# Fitting a minibinder to diphthine--ammonia ligase

This site on diphthine--ammonia ligase mixes aromatic rings with charged side chains. A binder must cover the oily surfaces while compensating any polar group that it cuts off from water. All structures and binding outcomes here are computed predictions, not laboratory measurements.

Target sequence: MRCAVMWSGGKDSALAADRARRNGAEIACLVNFYDEATGRVRFHATRTELIAAQADAMAVPLVQRGTAWHRFDGAFGDTLDELVRDGIDGIVFGDIHLADVRAWYETRVRAAGLTHVEPLWGEDPGELLAEFVATGGRAVVTCCESEKLDDSWLGRVIDERFVGEIAALPIDPCGENGEYHSFAFAGPLFTRPVPYALGERRSDGRFVQLDLVSGRC

Starting binder, 93 residues: SSQIAKDLLKVFKSEDNKFILNSLAGFAKYYGGSGDAEKDFKYALKYILGTDSAYEEVVNSDEYKELLELYKEAIKNAEPKDAKSLISFYSNY

Each step makes one mutation in the baseline, the best binder design so far.

## Around target W104

Step 1. Would you expect F89G to loosen the binder's hold on the target?

Result: No, the predicted hold is about the same. In binder helix 6, F89 rests against target F72, V101, W104 and Y105, whereas glycine only grazes V101 and Y105. Nearby contacts rearrange, and gains such as a salt bridge from binder K81 to target D100 may compensate. The baseline keeps F89.

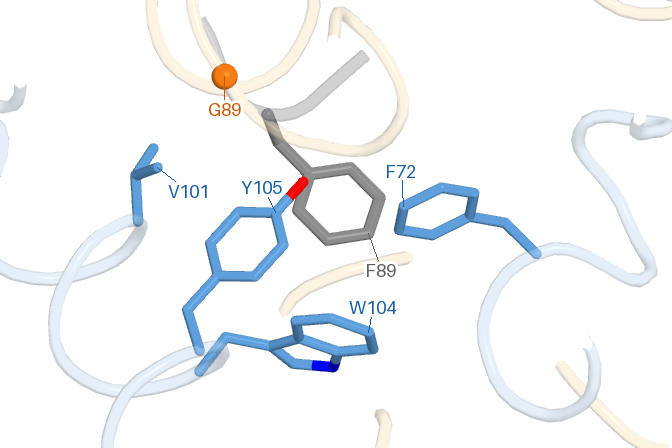
F89G, with the old side chain in gray, the new residue in orange, and target F72, V101, W104 and Y105 in blue. The close-ups each come from a single predicted structure, whose polar contacts are dashed; the description keeps to bonds found in a majority of the models.

Step 2. Would N17V be likely to compromise the hold?

Result: Yes, the modelled hold weakens. From a binder loop, N17 hydrogen-bonds to target D73, W104 and R108. Valine touches target F72 instead and cannot make those bonds, which probably explains the decline.

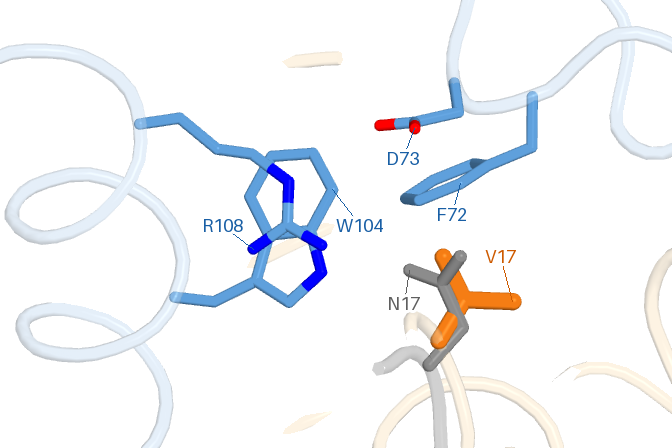
N17V among target F72, D73, W104 and R108.

## Binder helices 1 and 2

Step 3. True or false: Y31F strengthens predicted binding?

Result: False; predicted binding is essentially unchanged. Either ring on helix 2 lies against target E145, R206 and F207. Removing the hydroxyl costs a hydrogen bond to E145, which apparently adds little.

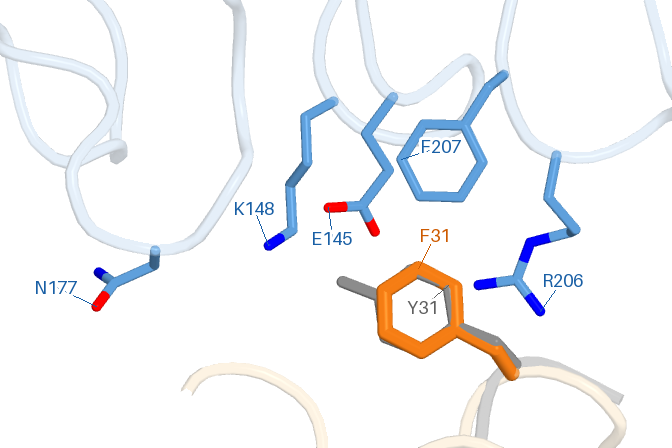
Y31F beside target E145, R206 and F207.

Step 4. Would passing over F19Y mean missing a better design?

Result: No, computed binding declines. Both rings on helix 2 meet target D100, V101 and W104, so the contacts do not explain the loss. The added hydroxyl may be costly to withdraw from water.

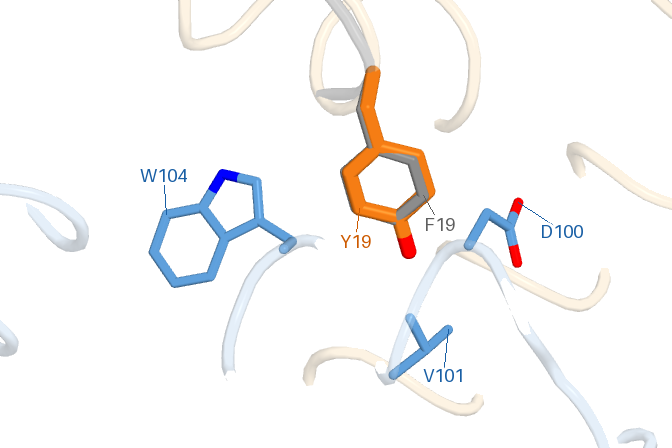
F19Y against target D100, V101 and W104.

Step 5. How would you summarise the effect of V11I on binding?

Result: Essentially unaltered predicted binding. Valine in helix 1 touches target W69 and H70, while the larger isoleucine retains only H70. The extra carbon brings no evident benefit, and V11 stays.

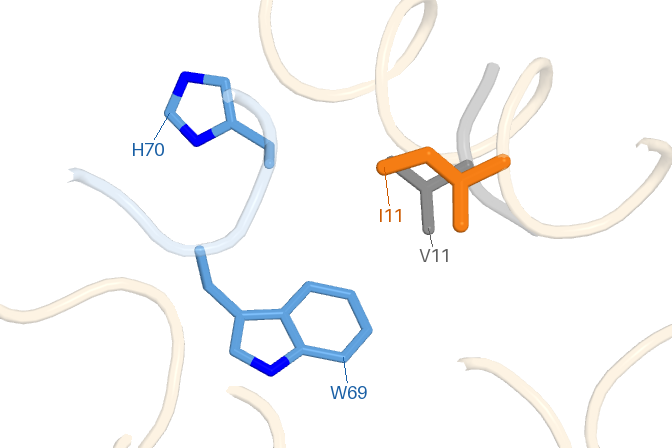
V11I next to target W69 and H70.

Step 6. Is predicted binding better after F27L, or not?

Result: It is predicted to be worse. F27 reaches from binder helix 2 to the rings of target F43 and F207. Leucine makes no lasting target contact, and binder Y47 also loses touch with target D204. Hydrophobic character seems insufficient here without the ring's reach and flat face.

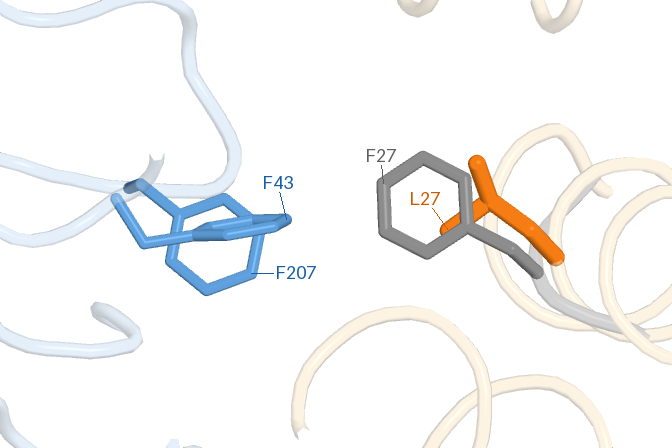
F27L with target F43 and F207.

Step 7. Would you expect F19K to loosen the binder's grip?

Result: Yes, the predicted grip loosens. Lysine forms a salt bridge with target D100 but gives up V101 and W104, and binder S85 loses its hydrogen bond to D100. Together with F19Y, this suggests that position 19 prefers a wholly nonpolar side chain.

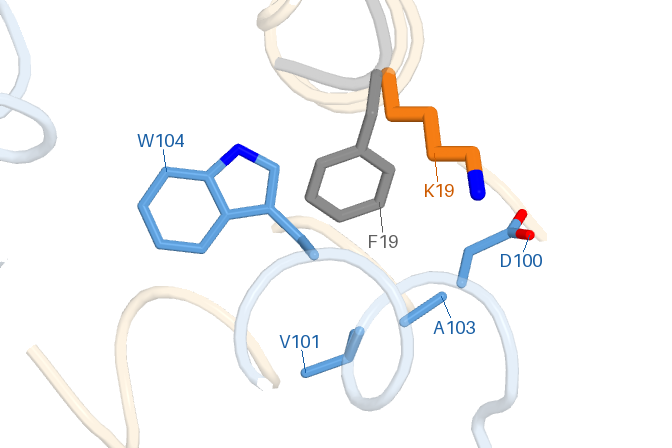
F19K near target D100, V101 and W104.

## Around target F43

Step 8. Is Y47M likely to compromise the hold?

Result: Unlikely; the computed hold stays much the same. Tyrosine in helix 3 contacts target F43, D204 and F207 and hydrogen-bonds to D204. Methionine keeps only the packing against D204, so the ring appears dispensable. The baseline retains Y47.

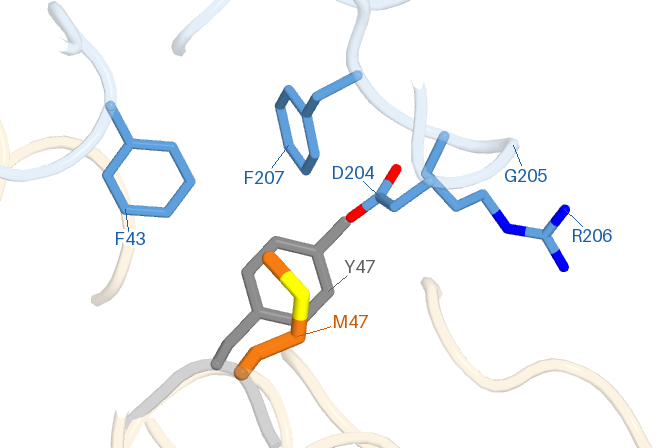
Y47M beside target F43, D204 and F207.

Step 9. True or false: I87Y strengthens modelled binding?

Result: False; modelled binding gets weaker. Isoleucine in helix 6 fits against target F43, G178 and F207. Tyrosine keeps these partners and adds a hydrogen bond to target H181, while binder Y47 loses its packing against target D204. The cost of accommodating a bulkier, more polar group may outweigh the new bond.

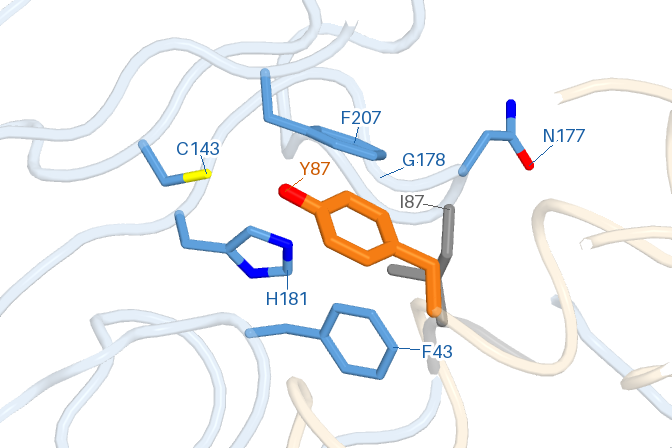
I87Y among target F43, G178, H181 and F207.

Step 10. If you dropped Y90F from the panel, would you miss a better design?

Result: No, it is predicted to bind about equally well. Both rings on helix 6 sit against target R42, F43 and W69, suggesting that the hydroxyl contributes little in this setting. The starting design is still the baseline.

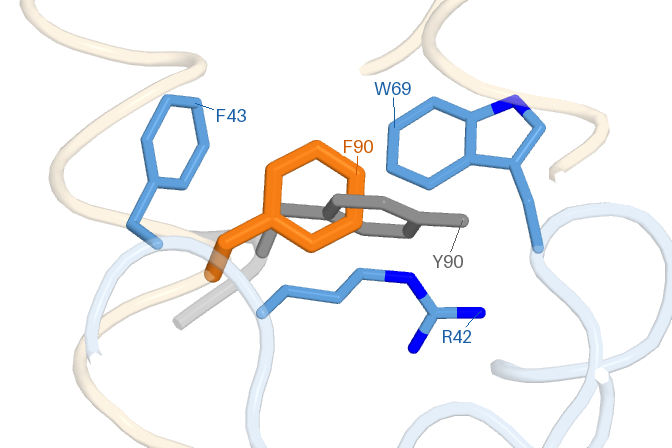
Y90F against target R42, F43 and W69.

## The binder's C-terminus

Step 11. What is the binding consequence of Y93M?

Result: Enhanced predicted binding. The binder's terminal tyrosine lies against target F93, D95 and Y105, hydrogen-bonding to D95. Methionine settles elsewhere, against target R42, W69 and F72, with backbone hydrogen bonds to R42 and T67. Its flexible, nonpolar side chain may let the chain end seat more comfortably. Y93M joins the baseline.

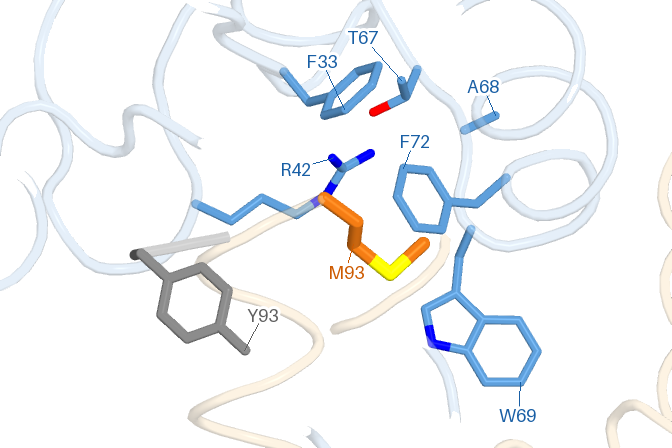
Y93M, with the old binder laid onto the new pose, near target R42, T67, W69 and F72.

Step 12. Does M93F improve computed binding, or not?

Result: No, computed binding is worse. Phenylalanine preserves the backbone bonds and the contact with target F72, but trades packing against R42 and W69 for target M6, F33, F76, W104 and Y105. With both aromatic residues trailing methionine, a rigid ring may fit awkwardly despite its many neighbours. M93 stays.

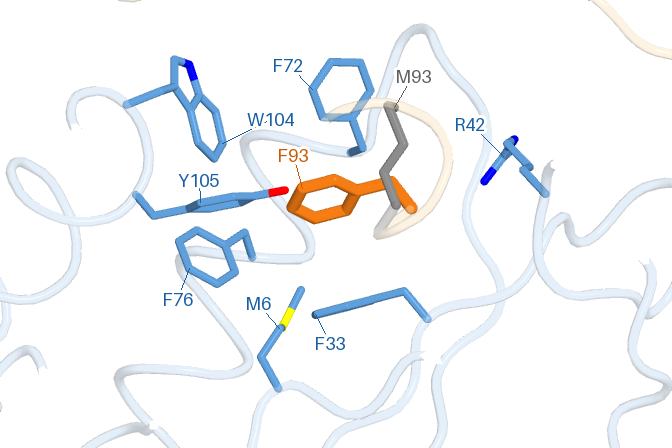
M93F among target M6, F33, F72, F76, W104 and Y105.

## Binder helices 3 and 6

Step 13. Would you expect Y47F to loosen the hold?

Result: No, the modelled hold hardly changes. The ring still meets target F43 and F207 but loses D204, hydrogen bond included. As with Y47M, that bond seems to matter little, perhaps because water can replace it. The mutation is not carried forward.

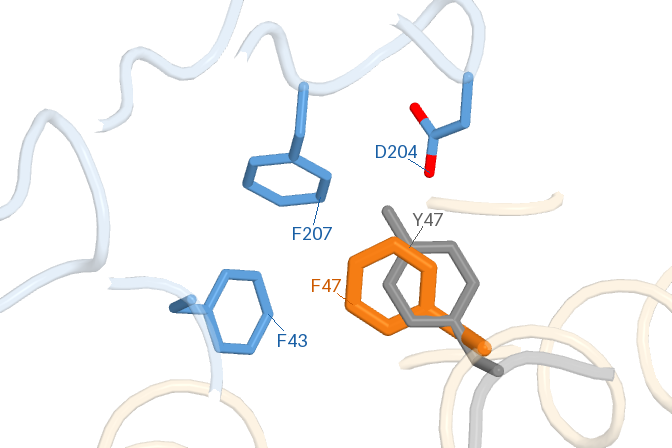
Y47F with target F43, D204 and F207.

Step 14. Would K81I be likely to compromise the binder's grip?

Result: Unlikely; the predicted grip remains similar. Lysine in helix 6 forms a salt bridge with target D100, whereas isoleucine leans on target L98. Exchanging a charge pair for a nonpolar contact looks like an even trade, and K81 stays.

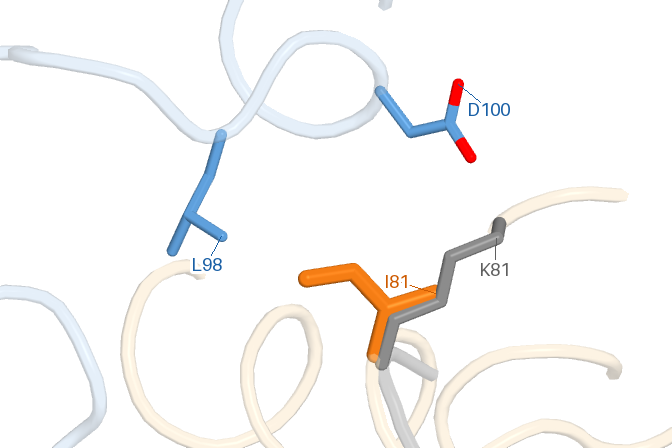
K81I near target L98 and D100.

Step 15. True or false: L86F strengthens predicted binding?

Result: True, predicted binding improves. Leucine in helix 6 only brushes target W69, and phenylalanine lightly touches both F43 and W69. Binder Y90 also gains a hydrogen bond to target R42. Such faint direct contacts hardly explain the gain, though the larger ring may help position its neighbours. L86F joins Y93M in the baseline.

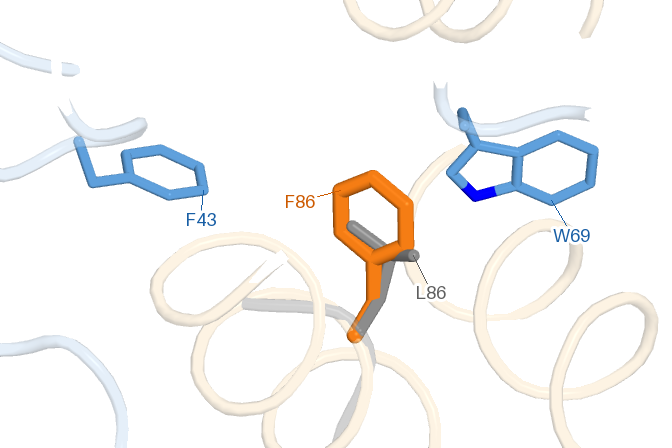
L86F beside target F43 and W69.

Step 16. On this baseline, would skipping Y47F mean missing a better design?

Result: No, computed binding is about the same. The ring keeps its contact with target F43 and loses the hydrogen bond to target D204, again at little apparent cost. Y47 remains.

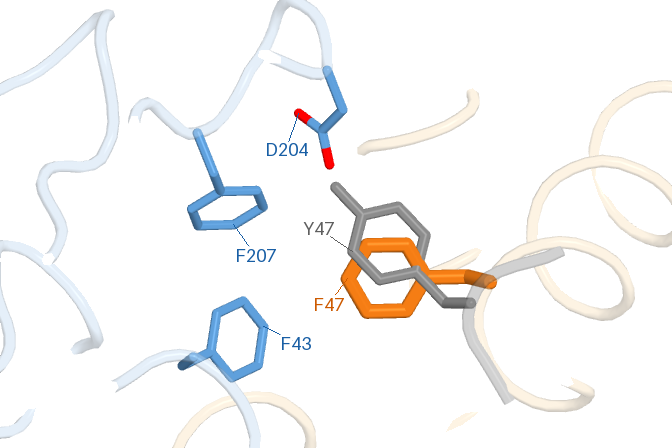
Y47F alongside target F43, D204 and F207.

## The whole interface

The best design overall is Y93M/L86F, predicted to bind far better than the start, with a confidently modelled interface.

Final sequence: SSQIAKDLLKVFKSEDNKFILNSLAGFAKYYGGSGDAEKDFKYALKYILGTDSAYEEVVNSDEYKELLELYKEAIKNAEPKDAKSFISFYSNM

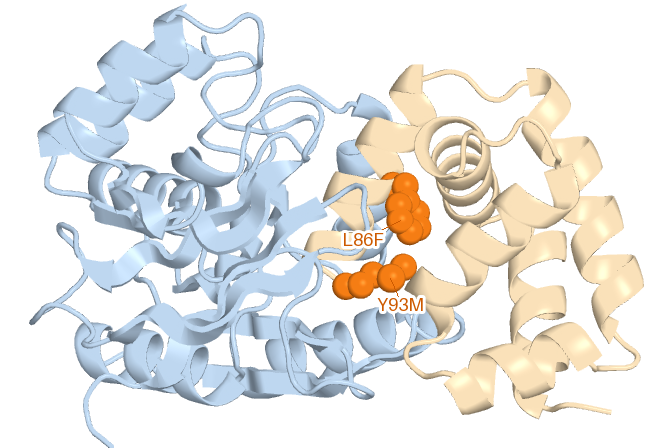
The final complex, with the target in pale blue, the binder in pale orange and the Y93M/L86F side chains as orange spheres.

The predictions favor a binder that covers the target's aromatic surfaces with well-fitted nonpolar side chains. That means phenylalanine at binder position 19 against target V101 and W104, and phenylalanine at 27 and isoleucine at 87 against target F43 and F207. They also favor phenylalanine at binder position 86 and a flexible methionine at 93, near target W69. The clearest polar requirement is binder N17, bonded to target D73, W104 and R108.

Binder positions 11, 31, 47, 81, 89 and 90 tolerate the mutations tried, at least singly. The changes to avoid, by these predictions, are valine at 17, a hydroxyl or positive charge at 19, leucine at 27, tyrosine at 87, and either tyrosine or phenylalanine at 93. An added contact or hydrogen bond does not by itself improve predicted binding; the side chain's shape and polarity must also suit its surroundings.